Target, a PadR-family transcriptional regulator from Bacillota: MKSNPLTESTFYILLALASEPLHGYGIIKKVELLSENTIILAAGTLYGALENLKKSHLVDQMLIQDNSRRKVYQITDTGLEVLSHDYLRMKKLCLIAESILKKGEK

Starting antibody Fv: VH: QVQLQESGPGLVKPSETLSLTCSVSGGSLLGHLWTWIRQPPGKGLEWVGYIYYSGKTTYNPSLKSRITISVAPSKNHFSLELTSMTAADTAVYYCARLPQSYGGKDSYWGQGTLVTVSS VL: DIVMTQSPVSLPVTPGEPASISCNSSQSLVYDDGNNGLDWYLQKPGQSPKLMIYLASNRAFGVPDRFSGSGSGTDFTLKISRVEAEDVGVYYCMQSYSLPITFGPGTRVDIK

This is the structural model for those sequences.
């Protein structure tokens, strides 16, 4: 069963977590960087999104505690699958659109 | 299914550097901690360190001045270098993916490779 | 560092009988949500370790229900309700609650 497309903010949150676990502020800053500052997450919006992603089993809290004792989030295998599926969906859409929108360009 | 395989020399001379590579198949390096663990013959297990896909590392403080762990994302590998080897470093070296979150229900270990420090 | 201890060092068993292994940590392993950062591994002769129990009480994938884990805080137990020949090996507890990750010294389970 195909999942629904990710919201843009959810896509960036999962993408930020794909290479390393991050605490909440780290996610905000990484999303800003990856989106070239087009996605600016307020803390409340971020933590609400993280709660939904935890309920959906797309992210988890990391078990190993560090000195800061801040909650660190990581992407799950299911989260990586969902992210990859949405990436492939968008890639296919770009290829389809290119045949129409770029027709006549050299 | 994720599989890990260590490779590298089985014999290292004293004072030289050990270099091991772990090849990961059946899965991506993304989203996981990638760990080195060693076991001296007839003894228990010692955590060496781990690395994320990003290249961030954490090392056992007892060894940290001698350890370098790295990733090669294009090859789906991660590696261990351990400098200034002595007889105390003789061990079976394992690479592993350990449970790291509440959703982690499994671990994957390489078969291990014996490294002997001898002239 | 969190020091892990195990008892007994060696546990000879008769097939079909129960076995119990204890693990103790020098500090509490309890997370804020009540889970414990304590795992159990089995290393069969000539093999790499295999995860048996995670978060003190959850069986890992493919682990028979004759294995159970219990305990909280600093005291943990692995039980095998009826030992089989394939259960022979060294059992290690491992804490991943705090860095550095540390293992117990192991309990050798053998058929007597």
């Amino acid at each position: 069963m195909k999942s629904n497309p990710l919201t843009e903010s959810t896509f960036y949150i999962l993408l930020a977590l794909a290479s390393e676990p991050l605490h909440g502020y780290g996610i905000i800053k990484k999303v800003e960087l990856l989106s070239e500052n087009t996605i600016i997450l307020a803390a409340g919006t971020l933590y609400g999104a993280l709660e939904n992603l935890k309920k959906s089993h797309l992210v988890d809290q990391m078990l190993i505690q560090d000195n800061s004792r801040r909650k660190v989030y990581q992407i799950t295998d299911t989260g990586l699958e969902v992210l990859s599926h949405d990436y492939l969906r968008m890639k296919k859409l770009c290829l389809i659109a290119e045949s129409i929108l770029k027709k006549g360009e050299k | 299914q994720v599989q890990l395989q260590e490779s590298g020399p089985g014999l290292v001379k004293p004072s030289e550097t050990l270099s091991l590579t772990c090849s990961v198949s059946g899965g991506s390096l993304l989203g996981h901690l990638w760990t080195w663990i060693r076991q001296p013959p007839g003894k228990g297990l010692e955590w060496v360190g781990y690395i994320y896909y990003s290249g961030k590392t954490t090392y056992n403080p007892s060894l940290k001045s001698r350890i370098t762990i790295s990733v090669a994302p294009s090859k789906n590998h991660f590696s261990l270098e351990l400098t200034s080897m002595t007889a105390a470093d003789t061990a079976v070296y394992y690479c592993a993916r350990l449970p790291q979150s509440y959703g982690g229900k499994d671990s994957y270990w390489g078969q291990g490779t014996l490294v002997t420090v001898s002239s | 560092d969190i020091v892990m201890t195990q008892s007994p060092v060696s546990l000879p068993v008769t097939p079909g009988e129960p076995a119990s292994i204890s693990c103790n940590s020098s500090q509490s392993l309890v997370y804020d949500d009540g889970n414990n950062g304590l795992d159990w591994y089995l290393q069969k002769p000539g093999q790499s370790p295999k995860l048996m129990i995670y978060l003190a009480s959850n069986r890992a994938f493919g682990v028979p229900d004759r294995f159970s884990g219990s305990g909280s805080g600093t005291d943990f137990t692995l039980k095998i309700s009826r030992v089989e020949a394939e259960d022979v090996g060294v059992y290690y507890c491992m804490q991943s609650y705090s860095l550095p990750i540390t293992f117990g010294p192991g309990t050798r389970v053998d058929i007597k």

The site spanned the target's strands and loops at D60 to Q65 and Q74, the helix end and loop at A18 to P21, and the helical residues D77 and L80. Numbering is sequential along each chain, not an antibody scheme. All structures and outcomes were computed, not measured: each effect reflects how a model rated its predicted interface.

## Mutant 1

The replacements were heavy-chain L30S, G31I and Y102D, with light-chain S98M. L30 had packed on target A18 and L80, G31 had bonded to the A18 backbone, and Y102 had lain against Q61 and L63. S98 had grazed Q65.

Predicted binding was weaker. S30 kept little contact, while I31 settled against target I75 to D77 and L80. D102 formed a salt bridge with target K54 but sat near D60, where charge repulsion may have offset the gain.

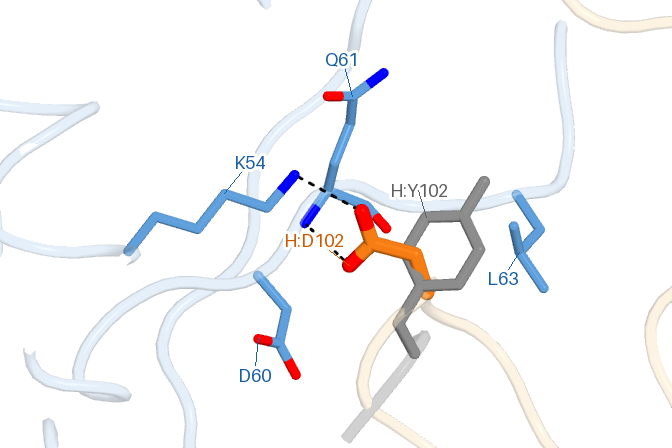
Heavy-chain Y102D beside target K54, D60, Q61 and L63, with the old side chain gray, the new one orange and the target blue. The close-ups each come from a single predicted structure, whose polar contacts are dashed; the text counts only contacts that most of the models share.

## Mutant 2

Heavy-chain G31S and S101F altered the backbone partner of target A18 and a serine that had hydrogen-bonded to target D60.

The pair weakened predicted binding. S31 found hydrogen bonds to target Q74 and D77. F101 still packed on D60 and Q74, but had no hydroxyl to offer the carboxylate, a plausible cost.

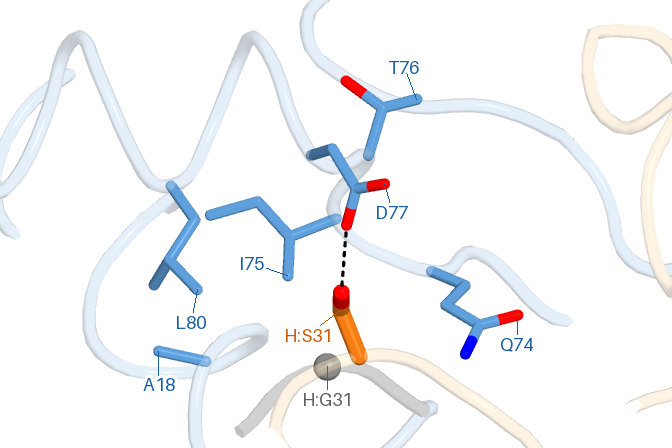
Heavy-chain G31S with target A18, Q74 to D77 and L80.

## Mutant 3

This mutant combined heavy-chain L30V, Y50L, S54R and G103L. L30 had touched target A18 and L80, and Y50 had touched I64. S54 had hydrogen-bonded to S19 and E20, and the G103 backbone to D60.

Binding was predicted to be weaker. V30 and L50 reached less of the target, and R54 bonded to the A18 backbone without pairing with E20. L103 added packing, apparently too little to compensate.

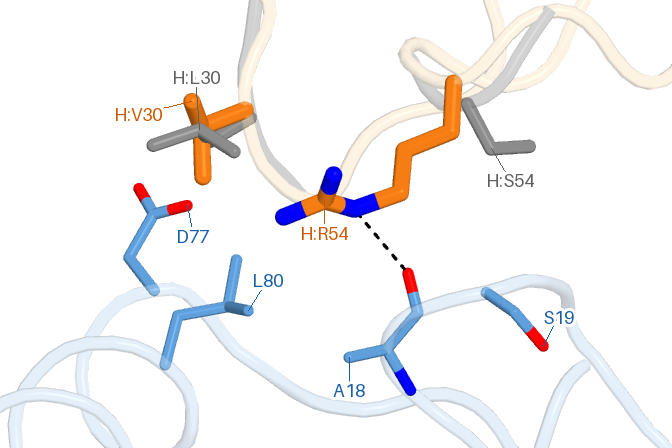
Heavy-chain S54R and L30V with target A18, S19, D77 and L80, the old binder laid onto the new pose.

## Mutant 4

Heavy-chain Q100Y and S101T came with light-chain S96M. Q100 had bonded to the target L63 backbone and packed on Q74. S101 had bonded to D60, and S96 had only brushed L63 and I64.

Predicted binding was stronger, and this became the parent. Y100 retained the backbone bond, and M96 packed on target L63. T101 kept the D60 bond while also reaching Q61 and M62. Added nonpolar contact with those bonds intact probably helped, though no replacement was tested alone.

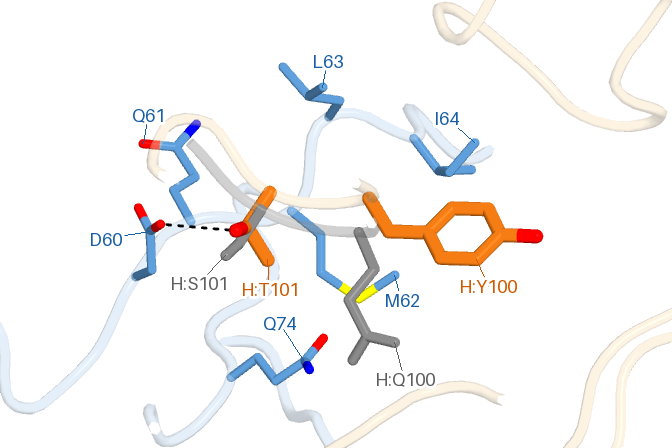
Heavy-chain S101T and Q100Y with target D60 to I64 and Q74.

## Mutant 5

Heavy-chain Y100R and G103T were joined by light-chain M96L and S98G. The Y100 and G103 backbones had bonded to target L63 and D60, respectively. M96 had packed on L63, and S98 had skimmed Q65.

The result was weaker predicted binding. R100 turned to target Q74 and I75, T103 made no lasting contact, and L96 shifted to I64. Losing both backbone bonds likely loosened the CDR-H3 loop's hold.

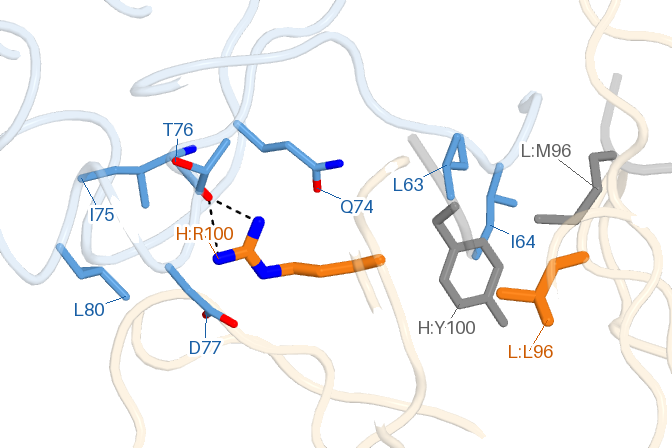
Heavy-chain Y100R and light-chain M96L with target L63, I64, Q74 to D77 and L80.

## Mutant 6

The heavy chain received L30F, Y52W, T101F and G103K. L30 had packed on target L80. Y52 had bonded to the L17 backbone and covered S19 to P21 and Q74, while T101 and G103 had bonded to D60.

Predicted binding fell below the parent's. F30 stayed on target L80 and K103 packed on H57 and D60, but W52 made no hydrogen bond. As in mutant 2, F101 gave up the side-chain bond to D60, again a possible cause.

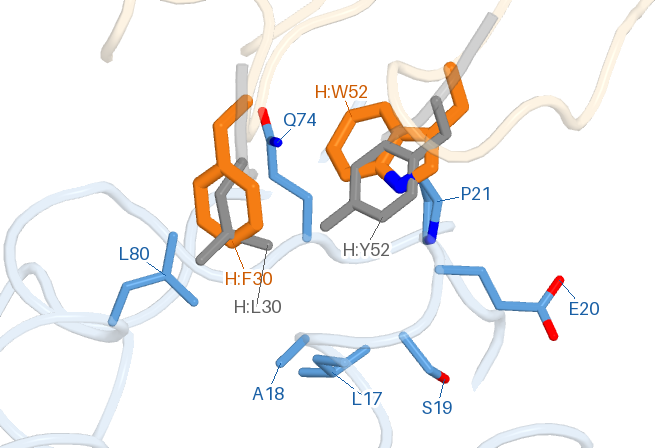
Heavy-chain Y52W and L30F with target L17 to P21, Q74 and L80.

## Mutant 7

Heavy-chain G31A, Y52W and G103S were combined with light-chain M96L. The G31 and G103 backbones had bonded to target Q74 and D60, respectively. Y52 had bonded to L17 and lain across S19 to P21 and Q74, and M96 had touched L63.

With stronger predicted binding, this mutant became the parent. W52 bonded to the target A18 backbone and extended its packing to I75. A31 packed on D77, S103 added a side-chain bond to D60, and L96 gained a backbone bond with I64. Y52W and M96L had each appeared in a weaker mutant, so any benefit seemed to depend on the accompanying replacements.

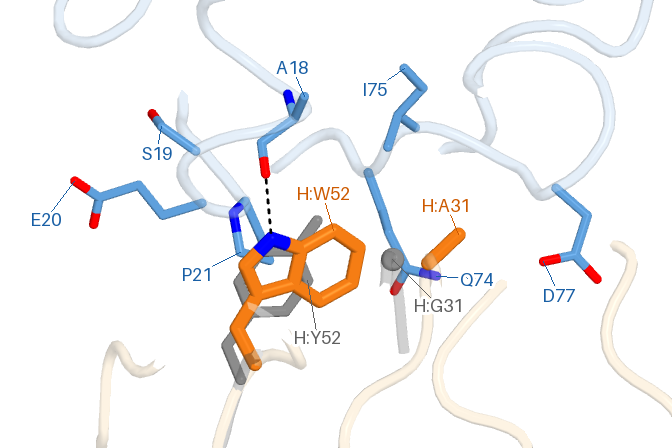
Heavy-chain Y52W and G31A with target A18 to P21, Q74, I75 and D77.

## Mutant 8

Heavy-chain W52R and P99I were tried together. W52 had bonded to target A18 and packed on E20, P21, Q74 and I75, whereas P99 had hardly touched L63.

Predicted binding was much weaker. R52 held only target E20 and P21, suggesting that a flexible chain could not replace the broad indole. I99 changed little in contacts, but removing proline may have disturbed the loop's shape.

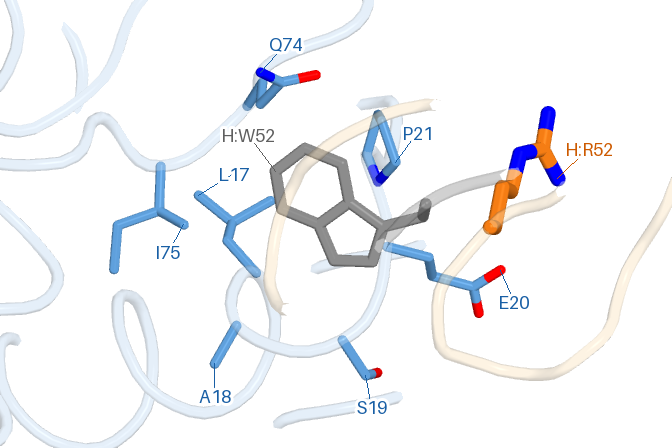
Heavy-chain W52R with target L17 to P21, Q74 and I75.

## Mutant 9

Heavy-chain P99Y accompanied light-chain Y97Q and S98T. Y97 had both packed on and hydrogen-bonded to target Q65. P99 and S98 had made only glancing contacts.

The model predicted far weaker binding. Y99 packed on target L63, but Q97 retained only its backbone bond to Q65. The missing ring, the missing proline or both could have been responsible.

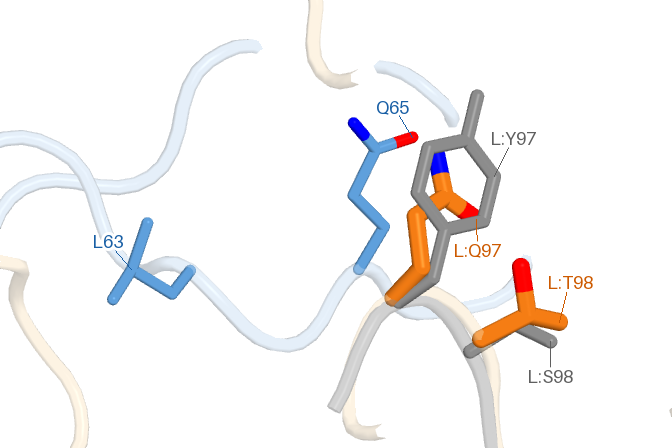
Light-chain Y97Q and S98T with target L63 and Q65, the old binder laid onto the new pose.

## Mutant 10

Heavy-chain L30N was paired with W52R. L30 had rested on target L80, and W52 had stretched from A18, E20 and P21 to Q74 and I75.

Predicted binding weakened. N30 still touched target L80, and R52 now formed a salt bridge with E20. That charge pair apparently did not repay the lost A18 bond and packing on Q74 and I75.

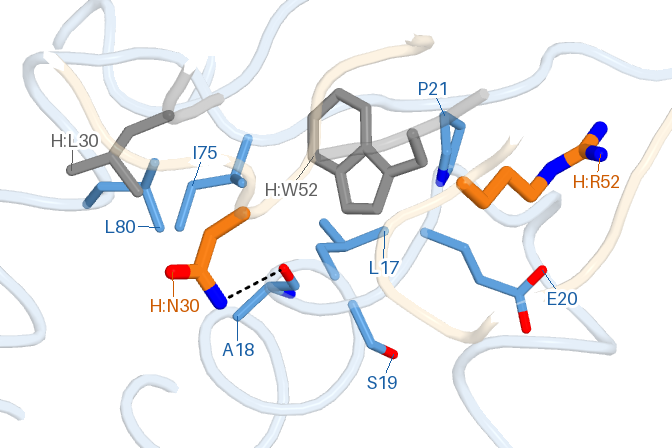
Heavy-chain W52R and L30N with target L17 to P21, I75 and L80.

## Mutant 11

The heavy-chain replacements were A31L, S54I and Y100K. A31 had bonded to target Q74 and packed on D77, S54 had bonded to the S19 backbone, and Y100 had bonded to L63 and packed on I64.

Binding was much weaker in the prediction. L31 and I54 lost their hydrogen bonds, and K100 traded packing on target I64 for Q74. Heavy-chain H32 also lost its bond to target D77, perhaps displaced by its bulkier neighbor.

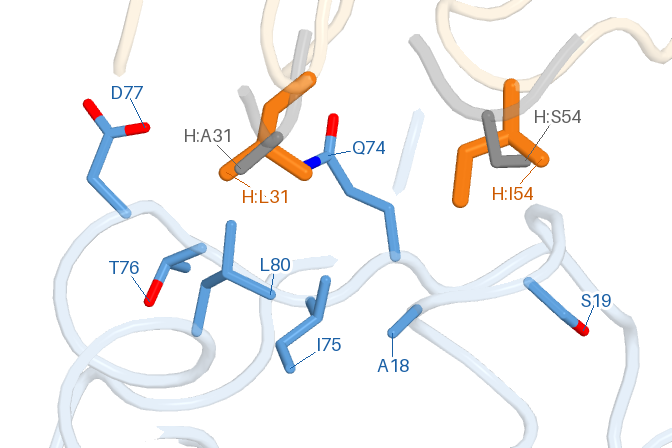
Heavy-chain A31L and S54I with target A18, S19, Q74 to D77 and L80.

## Mutant 12

Heavy-chain S54T and Y102I were made together. S54 had bonded to the target S19 backbone. Y102 had bonded to the Q61 backbone and packed along Q61 to L63.

Predicted binding strengthened, making this the parent. Both bonds survived, although I102 packed only on target Q61. The contacts did not explain the gain; the two beta-branched side chains may have steadied their loops.

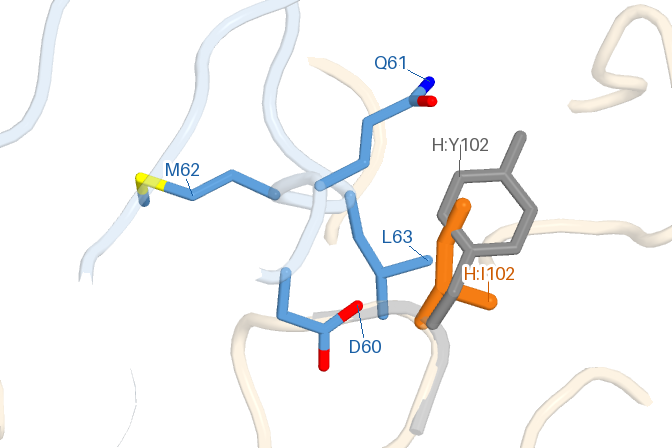
Heavy-chain Y102I with target D60 to L63.

## Mutant 13

Heavy-chain A31N and Y50D came with light-chain Q27A and I101F. A31 had contacted target Q74 and L80, and Y50 had packed on I64. I101 had grazed I64, while Q27 had no stable contact.

Far weaker binding was predicted. N31 added a bond to the target I75 backbone and F101 packed on I64, but D50 scarcely reached it. A carboxylate beside that hydrophobic residue was probably unfavorable, and heavy-chain H32 again lost target D77.

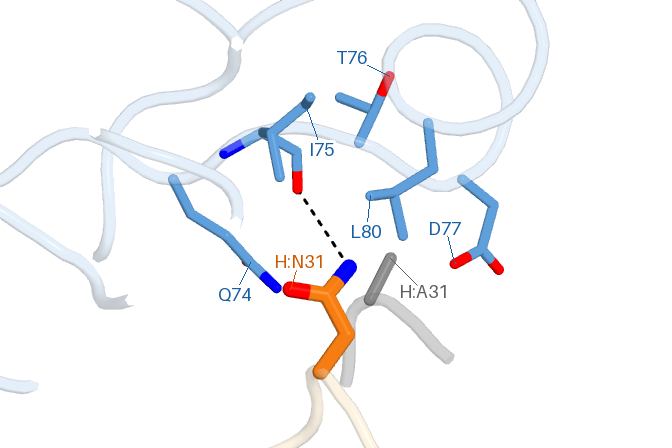
Heavy-chain A31N with target Q74 to D77 and L80.

## Mutant 14

This mutant carried heavy-chain Y53D, K56H and P99M, plus light-chain L55V. Y53 had bonded to the target A18 backbone and packed on L80, and K56 had lain against E20. L55 had packed on L63, which P99 only brushed.

Predicted binding dropped sharply. D53 lost its hold on the target, while the other three positions kept similar contacts. The lost ring was a likely cause, although this was also another large decline involving P99.

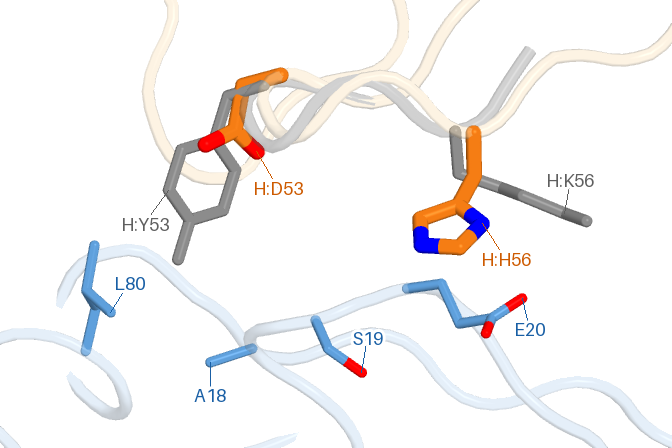
Heavy-chain K56H and Y53D with target A18 to E20 and L80.

## Mutant 15

Heavy-chain Y53F and Y100L were combined with light-chain V30L and Y97F. Y53 had contacted target A18 and L80, Y100 had contacted L63 and I64, and Y97 had held Q65. V30 had no steady partner.

Predicted binding was about unchanged, and the parent was retained. F53 packed on target A18 and L80, F97 packed on Q65 and R69, and L100 kept the L63 backbone bond. The rings at 53 and 97 seemed to matter more than their hydroxyls.

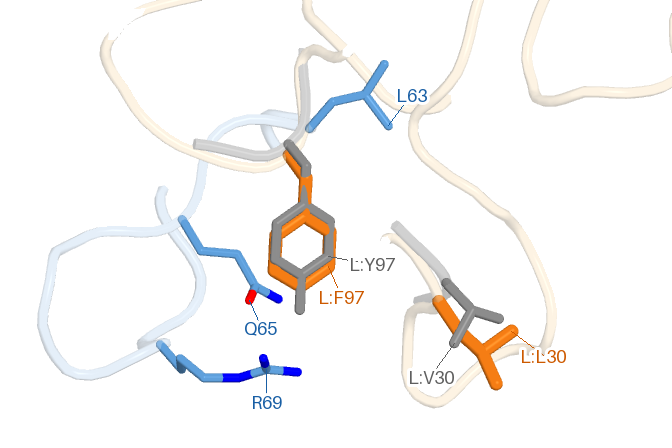
Light-chain Y97F and V30L with target L63, Q65 and R69.

## Mutant 16

Heavy-chain W52V and T54V were joined by light-chain Y31N and Y97F. W52 had bridged target A18, E20 and P21 to Q74 and I75, and T54 had bonded to S19. Y31 had bonded to L63 and, like Y97, packed on Q65.

Predicted binding was much weaker. V52 reached only target E20 and P21, V54 lost the hydrogen bond, and N31 made only faint contact. F97 kept its contacts, so the other three replacements were the likelier causes.

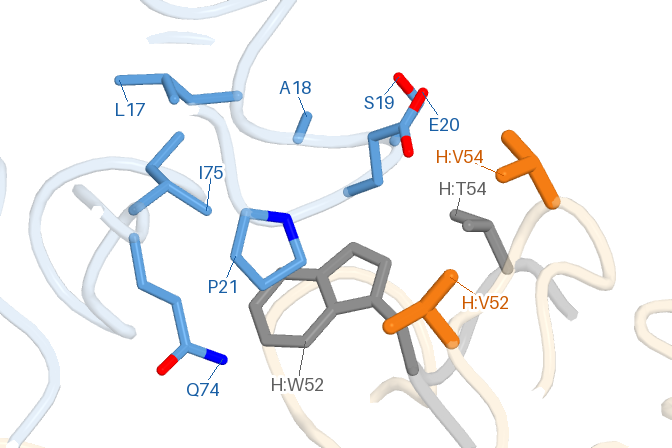
Heavy-chain W52V and T54V with target L17 to P21, Q74 and I75.

## The best design and what the target wants

Mutant 12 was the best design, with a confidently modelled interface and far stronger predicted binding than the start. It carried heavy-chain G31A, Y52W, S54T, Q100Y, S101T, Y102I and G103S, with light-chain S96L.

Final sequence: VH: QVQLQESGPGLVKPSETLSLTCSVSGGSLLAHLWTWIRQPPGKGLEWVGYIWYTGKTTYNPSLKSRITISVAPSKNHFSLELTSMTAADTAVYYCARLPYTISGKDSYWGQGTLVTVSS VL: DIVMTQSPVSLPVTPGEPASISCNSSQSLVYDDGNNGLDWYLQKPGQSPKLMIYLASNRAFGVPDRFSGSGSGTDFTLKISRVEAEDVGVYYCMQLYSLPITFGPGTRVDIK

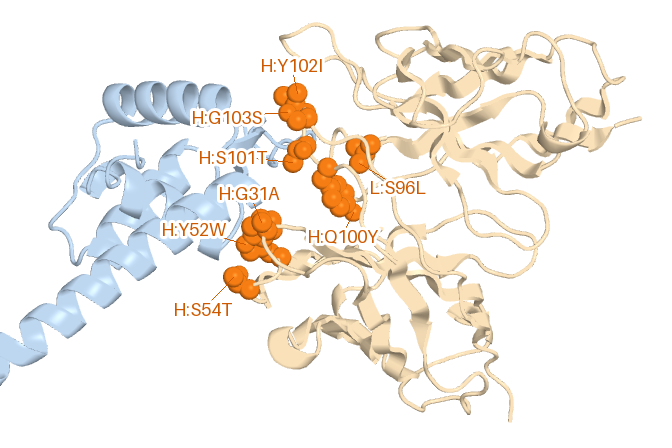
The final complex, with the target pale blue, the binder pale orange and side chains that differ from the start as orange spheres.

The predictions favored backbone hydrogen bonds to target Q61 and L63 to Q65, supplied by heavy-chain 100 and 102 and light-chain 96 and 97. Target D60 suited small hydroxyl side chains at heavy-chain 101 and 103. Target L63 to Q65 suited aromatic or aliphatic cover from heavy-chain Y50 and light-chain Y31, L55, L96, Y97 and L99.

Across the rest of the site, the predictions favored heavy-chain tryptophan at 52, a ring at 53 against target L80, and a small hydroxyl at 54 for the target S19 backbone. Alanine at heavy-chain 31 was compatible with the neighboring H32 bond to target D77.

Replacements to avoid, judged only from combinations, included heavy-chain residues larger than alanine at 31, aspartate at 50, 53 or 102, arginine or valine at 52, basic residues at 100, phenylalanine at 101 and loss of P99. New salt bridges did not rescue predicted binding when packing and hydrogen bonds were lost.